The target was a polyketide cyclase from Actinomycetes.

Target sequence: MKYQVDVEATVEADVQAVWWAWSDFDRFAEWDPREEESKLDGPFEVGSTGWSKQRGYGRNRITLTAVAEGERWEATTPLPGGRLVIDHRMTDVGDGRVRLAKTYTAHGPLSVAFRLYYARRIRREIGPSFAALAAEARRLAAVAQ

Starting minibinder: VSEALVEVLRQMGFDVSDPEEALRRFAERADVDSLEEAERLLEEYDREAGDTIPEILAFFREN

Here is the predicted structure of the unmutated complex.
């Protein structure tokens, strides 16, 4: 059993600054309206583990399973009934704009509960979250000049 | 709708006093294209999840 949700938007931000914001894992709750708490127990590299607590459901252990600076990163979470894999991508499309994308893949029987409760929430909330990421990226770029 | 699937729908929080309506609401909520597909999905879920259904549901529910 498997279910996948793809979401994307193009935003006004520098791709390098998007990477700065997304790779600063401990600070997600400062700008992402979906995050309550986040902590990575090591560097932002493949194999590092940590945890995340999002609004409306439980605290989860995560493992970074892919990291390509300025391009993509992947977090994998074992959950009751399978696992959730979240791939994060950014693409410089020119003119001060970046295409942001996320792919959520729920593996195993957990995918039915994911379809029922979480997929609609992701589709509804991802636009605001991408806008918040873009705003944080623009703030970071302004500081760096 | 089989007695097994009625119990799965009940665990998910659907009102199963009318089992066909419960299945219809599940199909809508889970974005499933047909009642036949919804039944197949629930049958596979029941078979693969077994006794873990309550733990799966508890994780995704806001309480």
């Amino acid at each position: 059993m498997k279910y996948q949700v793809d979401v994307e938007a193009t935003v006004e931000a520098d791709v390098q600054a998007v990477w700065w914001a997304w790779s600063d894992f401990d600070r997600f709750a400062e700008w992402d309206p979906r995050e309550e708490e986040s902590k990575l127990d090591g560097p932002f590299e493949v194999g590092s583990t940590g945890w995340s607590k999002q609004r409306g459901y439980g605290r989860n252990r995560i493992t970074l399973t892919a990291v390509a600076e300025g391009e993509r990163w992947e977090a994998t979470t074992p959950l009751p009934g399978g696992r959730l894999v979240i791939d994060h991508r950014m693409t410089d499309v020119g003119d001060g704009r970046v295409r942001l994308a996320k792919t959520y893949t729920a593996h195993g029987p957990l995918s039915v509960a994911f379809r029922l409760y979480y997929a609609r929430r992701i589709r509804r909330e991802i636009g605001p979250s991408f806008a918040a990421l873009a705003a944080e990226a623009r703030r970071l770029a302004a500081v760096a000049q | 709708v089989s007695e097994a699937l009625v119990e799965v729908l009940r665990q998910m929080g659907f009102d199963v006093s009318d089992p066909e309506e419960a299945l219809r609401r599940f199909a809508e909520r889970a974005d499933v294209d047909s009642l036949e597909e919804a039944e197949r999905l629930l049958e596979e879920y029941d078979r693969e999840a077994g006794d873990t259904i309550p733990e799966i549901l508890a994780f995704f529910r806001e309480n």

All structures here were predicted, and each statement about binding rests on scoring their interfaces, not on measurement.

The first variant was p.Tyr45Ile/p.Glu55Leu. The binder's Tyr45, in helix 3, had packed against the target's Pro109 and Val112, while its Glu55, in helix 4, only grazed the target's Pro80. Predicted binding was far weaker, and the starting design remained the parent. No reliable binding mode emerged. The shorter, β-branched isoleucine may not have covered the surface an aromatic ring did, though Leu55 could share the blame.

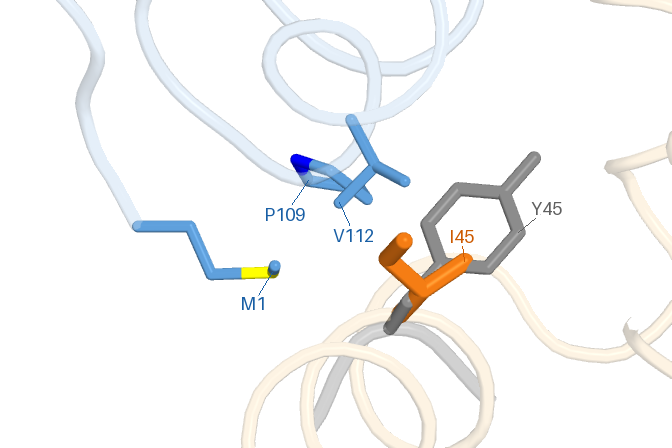
Close-up of p.Tyr45Ile overlaid on the parent's pose near the target's Met1, Pro109 and Val112, with the old side chain gray, the new one orange and target residues blue. The close-ups each come from a single predicted structure, whose polar contacts are dashed; the text counts only contacts that most of the models share.

In p.Val1Met/p.Glu55Asp, the changes fell on the binder's N-terminal Val1, which had no consistent target contact, and on Glu55, at the edge of the target's Pro80. The predicted effect was positive, and this variant became the parent. The binder's Met1 stayed off the interface, but Asp55 settled against the target's Pro80. The binder's Phe59 gained a main-chain hydrogen bond with the target's Gly58, while the binder's Glu28 lost its backbone bond to the target's Arg120. Helix 4 may have seated better, although neither change was tested alone.

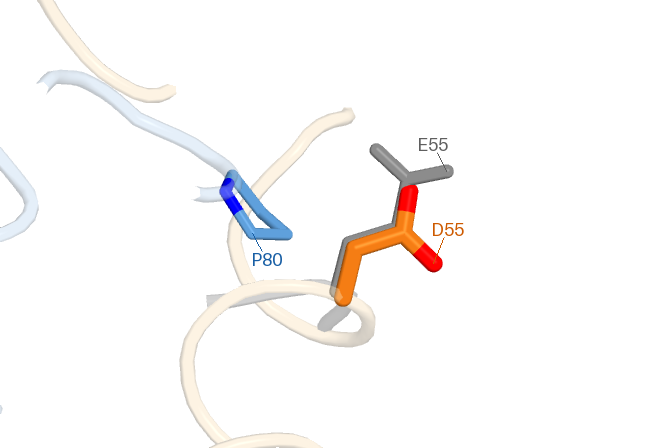
The p.Glu55Asp change beside the target's Pro80.

Next came p.Ala30Ile/p.Glu48Tyr. The binder's Ala30, in helix 2, had hydrogen-bonded through its backbone to the target's Arg115, and its Glu48, in helix 3, had rested on the target's Met1 and Pro109. The variant was greatly inferior by the score and could not be placed with confidence. Both replacements added bulk, which may have crowded these close approaches.

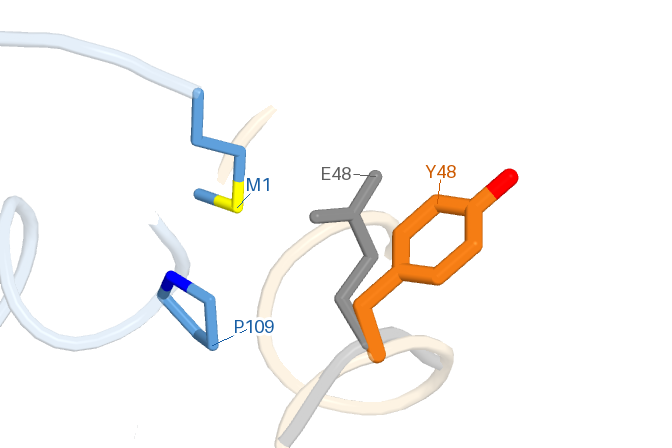
The p.Glu48Tyr change on the parent's pose, with the target's Met1 and Pro109.

The variant p.Phe26Leu/p.Phe60Glu altered two aromatic residues of the binder. Phe26, in helix 2, had contacted the target's Val112 and Leu116. Phe60, in helix 4, had sat among the target's Tyr57, Leu110, Ala113, Phe114, Tyr117 and Tyr118. The predicted effect was strongly negative, leaving no dependable pose. Burying a carboxylate in such nonpolar surroundings is costly, so Glu60 was the likelier cause, though the smaller Leu26 may also have loosened the packing.

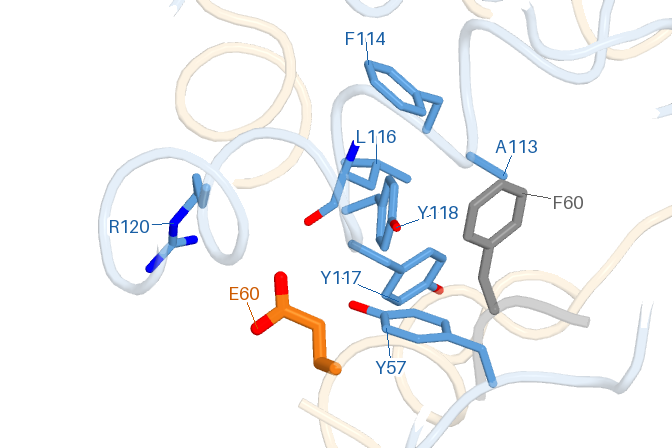
The p.Phe60Glu change on the parent's pose, amid target residues including Tyr57, Phe114, Tyr117 and Tyr118.

With p.Arg29Met/p.Ala49Val, the binder exchanged a helix 2 arginine that had hydrogen-bonded to the backbone of the target's Leu116 and lain against the like-charged target Arg120. Its Ala49, in helix 3, had touched the target's Pro109. Binding was predicted to be much weaker, and the binder's placement became uncertain. Methionine removed the possible repulsion but could not supply the hydrogen bond, and valine may have been too large to sit against the proline.

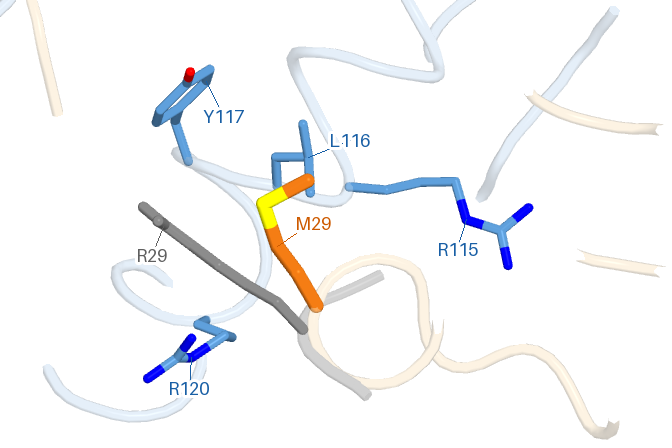
The p.Arg29Met change on the parent's pose, near the target's Arg115, Leu116, Tyr117 and Arg120.

The same valine appeared in p.Ala49Val/p.Leu57Met. In the parent, Ala49 had met the target's Pro109, and Leu57, in helix 4, had leaned on the target's Tyr117. This variant was also far inferior by the score, with no trustworthy pose. Leucine to methionine is usually a mild exchange, so suspicion fell on the recurring Val49, without proof.

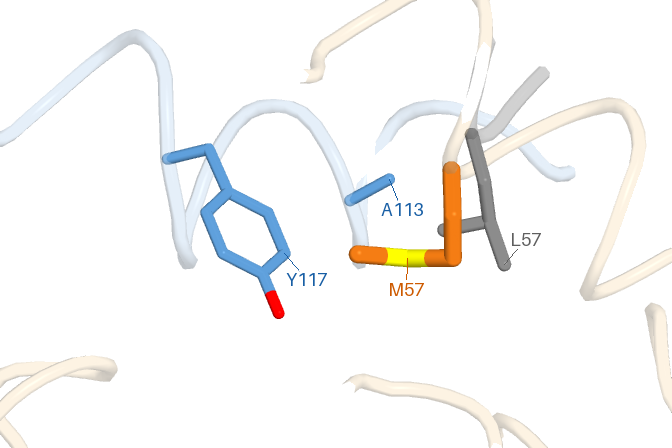
The p.Leu57Met change with the target's Ala113 and Tyr117.

The pair p.Glu48Tyr/p.Phe60Trp revisited the binder's Glu48, beside the target's Met1 and Pro109, and its Phe60, in the largely aromatic pocket around the target's Phe114. The predicted effect was heavily negative, and no convincing complex formed. Tryptophan kept the aromatic character but may have overfilled the pocket. Tyr48 had already appeared in a much poorer variant, however, and could have accounted for the loss itself.

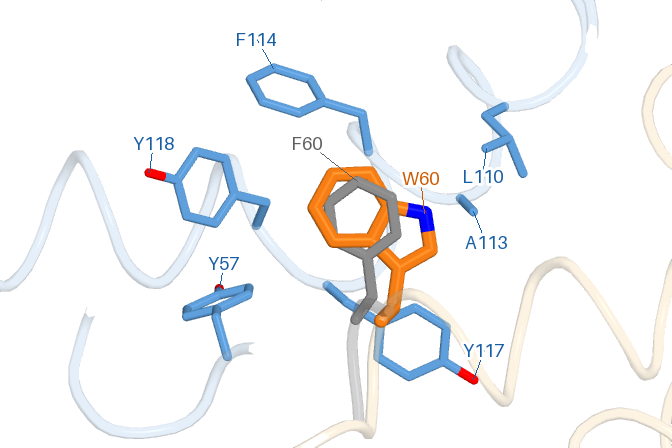
The p.Phe60Trp change among the target's Tyr57, Leu110, Ala113, Phe114, Tyr117 and Tyr118.

In p.Phe14Leu/p.Asp55Asn, the binder's Phe14, in the loop after helix 1, had packed against the target's Leu116, and its Asp55 against the target's Pro80. Predicted binding became much weaker, with no well-defined pose. Leucine may have left a gap in the nonpolar cluster around the target's Leu116. Asparagine kept the size of aspartate but removed its charge, which may also have mattered.

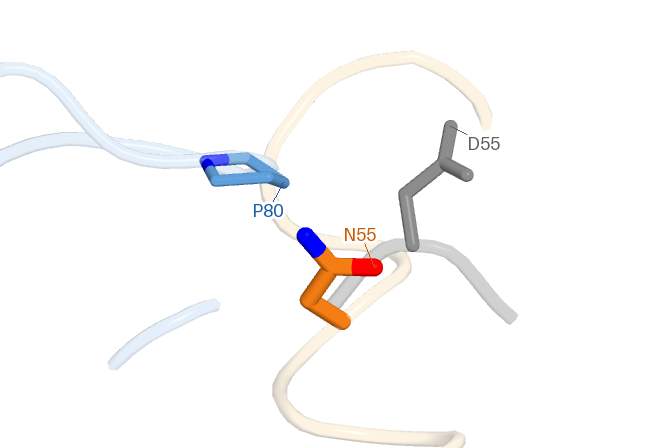
The p.Asp55Asn change on the parent's pose, next to the target's Pro80.

Both changes in p.Ile56Gly/p.Leu57Thr lay in helix 4. The binder's Ile56 had nestled among the target's Pro80, Gly81, Pro109 and Leu110, and its Leu57 had contacted the target's Tyr117. By the score, the variant was far inferior. Gly56 only brushed the target's Leu110 and Ala113, and Thr57 made similarly faint contact with those residues and Tyr117.

The interface also shifted. The binder's Met12 moved from the target's Leu116 to Val112, its Tyr45 reached the target's Met1, and its Ile53 replaced Asp55 against the target's Pro80. The main-chain bond from the binder's Phe59 to the target's Gly58 disappeared. The new contacts apparently could not make up for the lost hydrophobic bulk, and glycine and threonine probably made the helix less stable.

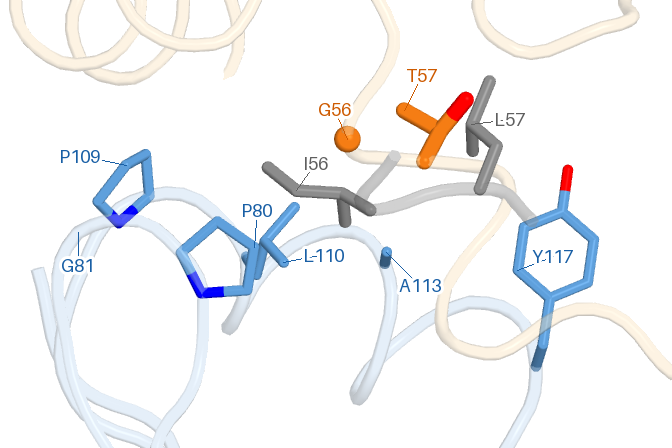
The p.Ile56Gly/p.Leu57Thr changes with the target's Pro80, Gly81, Pro109, Leu110, Ala113 and Tyr117.

The variant p.Glu44Met/p.Glu48Val replaced two glutamates in the binder's helix 3. Both had touched the target's Met1, and Glu48 had also reached its Pro109. A large negative effect was predicted, and the pose was unreliable. More hydrophobic side chains did not help here. The loss of negative charge, or valine's poor fit to a helix, may have been responsible, but the contacts did not settle this.

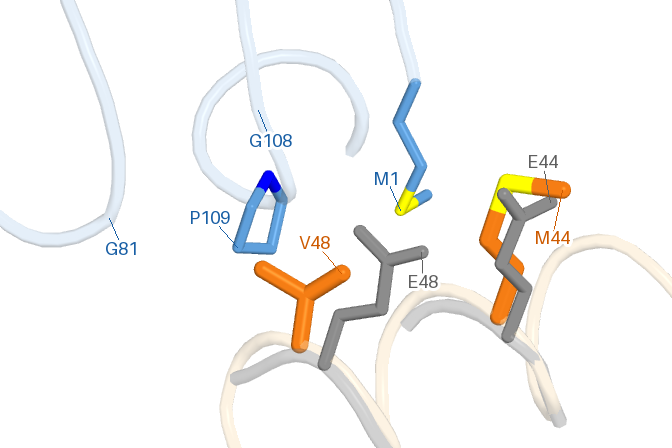
The p.Glu44Met/p.Glu48Val changes on the parent's pose, near the target's Met1, Gly81, Gly108 and Pro109.

Two glutamines entered with p.Met12Gln/p.Ala30Gln. The binder's Met12, in helix 1, had packed on the target's Leu116 and made a backbone hydrogen bond to its Tyr117. The binder's Ala30 had bonded through its backbone to the target's Arg115. The variant was predicted to bind far more weakly and found no secure placement. A polar amide probably suited the leucine contact poorly, and position 30 may have lacked room for a longer side chain.

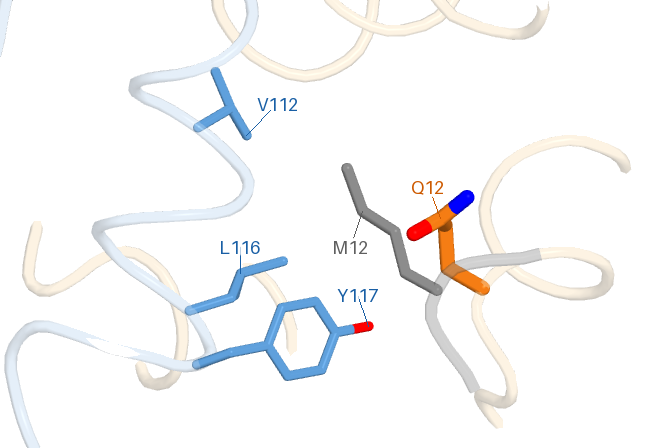
The p.Met12Gln change on the parent's pose, with the target's Val112, Leu116 and Tyr117.

In p.Tyr45Phe/p.Thr52Glu, the binder's Tyr45 had covered the target's Pro109 and Val112, whereas its Thr52, in helix 4, had made no lasting target contact. This variant was superior by the score and took over as parent. Phe45 kept both contacts, and Glu52 lightly touched the target's Gly81. The binder's Phe59 lost its main-chain bond to the target's Gly58, so that bond was apparently dispensable. Unlike isoleucine, phenylalanine preserved the flat ring, and dropping the hydroxyl may have suited this nonpolar patch. Glu52 could equally have contributed.

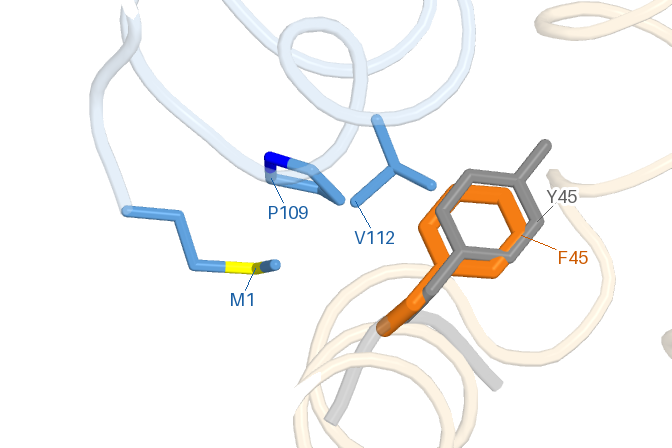
The p.Tyr45Phe change with the target's Met1, Pro109 and Val112.

The variant p.Arg40Glu/p.Asp55Glu reversed a charge in helix 3 and restored the original residue at position 55. The binder's Arg40 had not engaged the target consistently, and its Asp55 by now only skimmed the target's Pro80. Predicted binding was stronger, and both changes passed into the new parent. Glu55 packed against the target's Pro80, while Glu40 stayed clear of the interface. Since exchanges in both directions at position 55 had accompanied gains, neither acid was clearly preferable. A more negative binder may have complemented the target's Arg115, Arg120 and Arg121 from a distance.

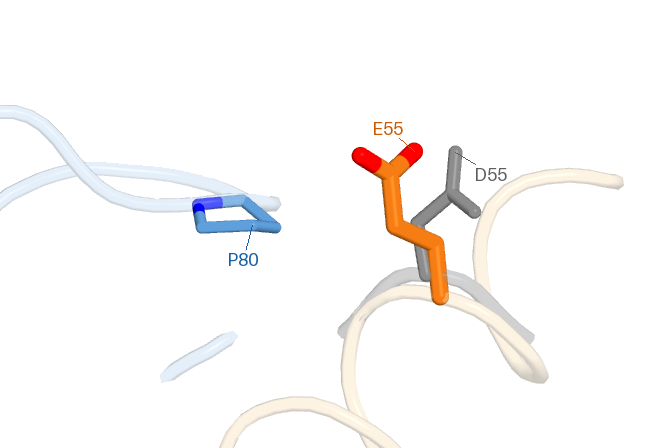
The p.Asp55Glu change beside the target's Pro80.

Two tyrosines were introduced by p.Ala49Tyr/p.Asn63Tyr. The binder's Ala49 had sat against the target's Pro109, and its C-terminal Asn63 had hydrogen-bonded to the backbone of the target's Gly56. The predicted effect was sharply negative, and no credible pose remained. A large ring at position 49 probably did not fit, and the terminal tyrosine may have been unable to reproduce the asparagine's bond.

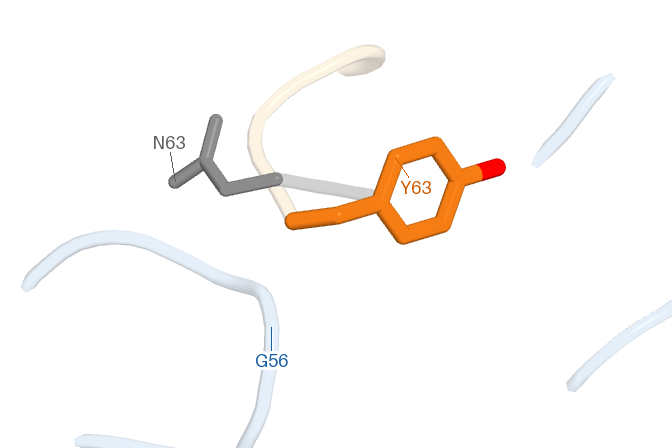
The p.Asn63Tyr change near the target's Gly56.

In p.Ala30Tyr/p.Asn63His, the binder's Ala30 had both packed against the target's Arg115 and bonded to it through the backbone, while its Asn63 had bonded to the target's Gly56. The variant proved much inferior by the score, and its position on the target was unresolved. As with isoleucine and glutamine, added bulk at position 30 may have disturbed the backbone's approach, although His63 could have contributed.

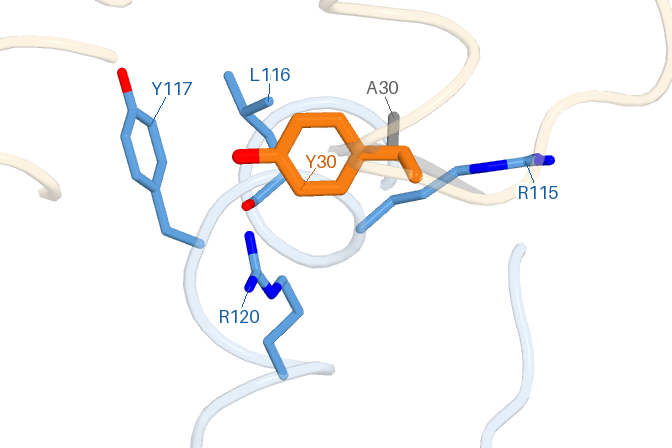
The p.Ala30Tyr change on the parent's pose, with the target's Arg115, Leu116, Tyr117 and Arg120.

The variant p.Ala49Leu/p.Ile56Leu changed two binder residues that had shared the target's Pro109. Ile56 had also contacted the target's Pro80, Gly81 and Leu110. Much weaker binding was predicted, again without a reliable pose. Leucine, like valine and tyrosine, may have been too big for position 49, and its different branching may have spoiled the fit at position 56.

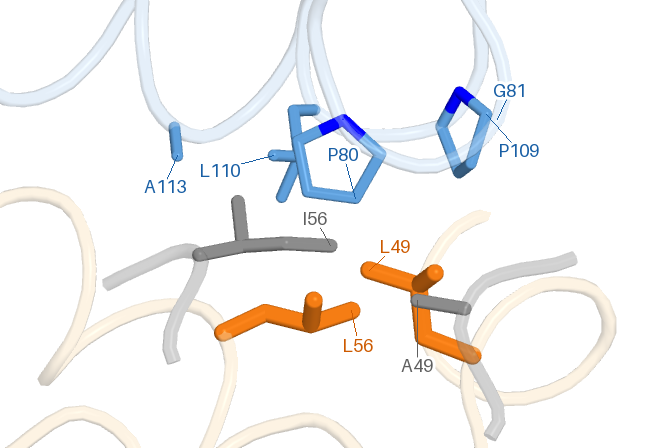
The p.Ala49Leu/p.Ile56Leu changes with the target's Pro80, Gly81, Pro109, Leu110 and Ala113.

The best design overall carried p.Val1Met/p.Arg40Glu/p.Tyr45Phe/p.Thr52Glu, with position 55 back at its original glutamate. It was far superior to the starting design by the score, and its interface was predicted with confidence.

Final sequence: MSEALVEVLRQMGFDVSDPEEALRRFAERADVDSLEEAEELLEEFDREAGDEIPEILAFFREN

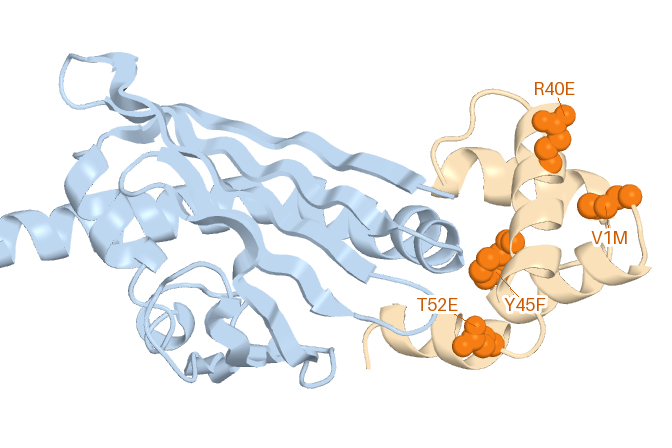
The whole final complex, with the target pale blue, the binder pale orange and side chains differing from the start shown as orange spheres.

The predictions favored a hydrophobic face laid along the target's helical stretch from Pro109 to Tyr118 and its nearby Pro80 loop. On the binder, that meant Phe60 in the aromatic pocket, Ile56 between the target's Pro80 and Pro109, and an aromatic ring at position 45 over the target's Pro109 and Val112. The binder's Met12, Phe14 and Phe26 gathered around the target's Leu116, its Leu41 met the target's Val112 and Arg115, and its Phe59 lay on the target's Asn60, Leu79 and Pro80.

Polar contacts bordered this face in the final model. The backbone of binder residues 30 and 31 bonded to the target's Arg115, and the binder's Arg61 and Asn63 bonded to the target's Tyr117 and Gly56, respectively. The binder's Glu62 formed a salt bridge with the target's Arg121, despite lying near the target's Glu125.

Because changes always came in pairs, preferences at single positions remained inferences. The predictions favored alanine at binder positions 30 and 49, glutamate at 44 and 48, an acid at 55, and possibly extra negative charge at the periphery. They argued against enlarging either alanine, making the acidic rim hydrophobic, and shrinking, reshaping or adding polarity to the side chains of the hydrophobic face.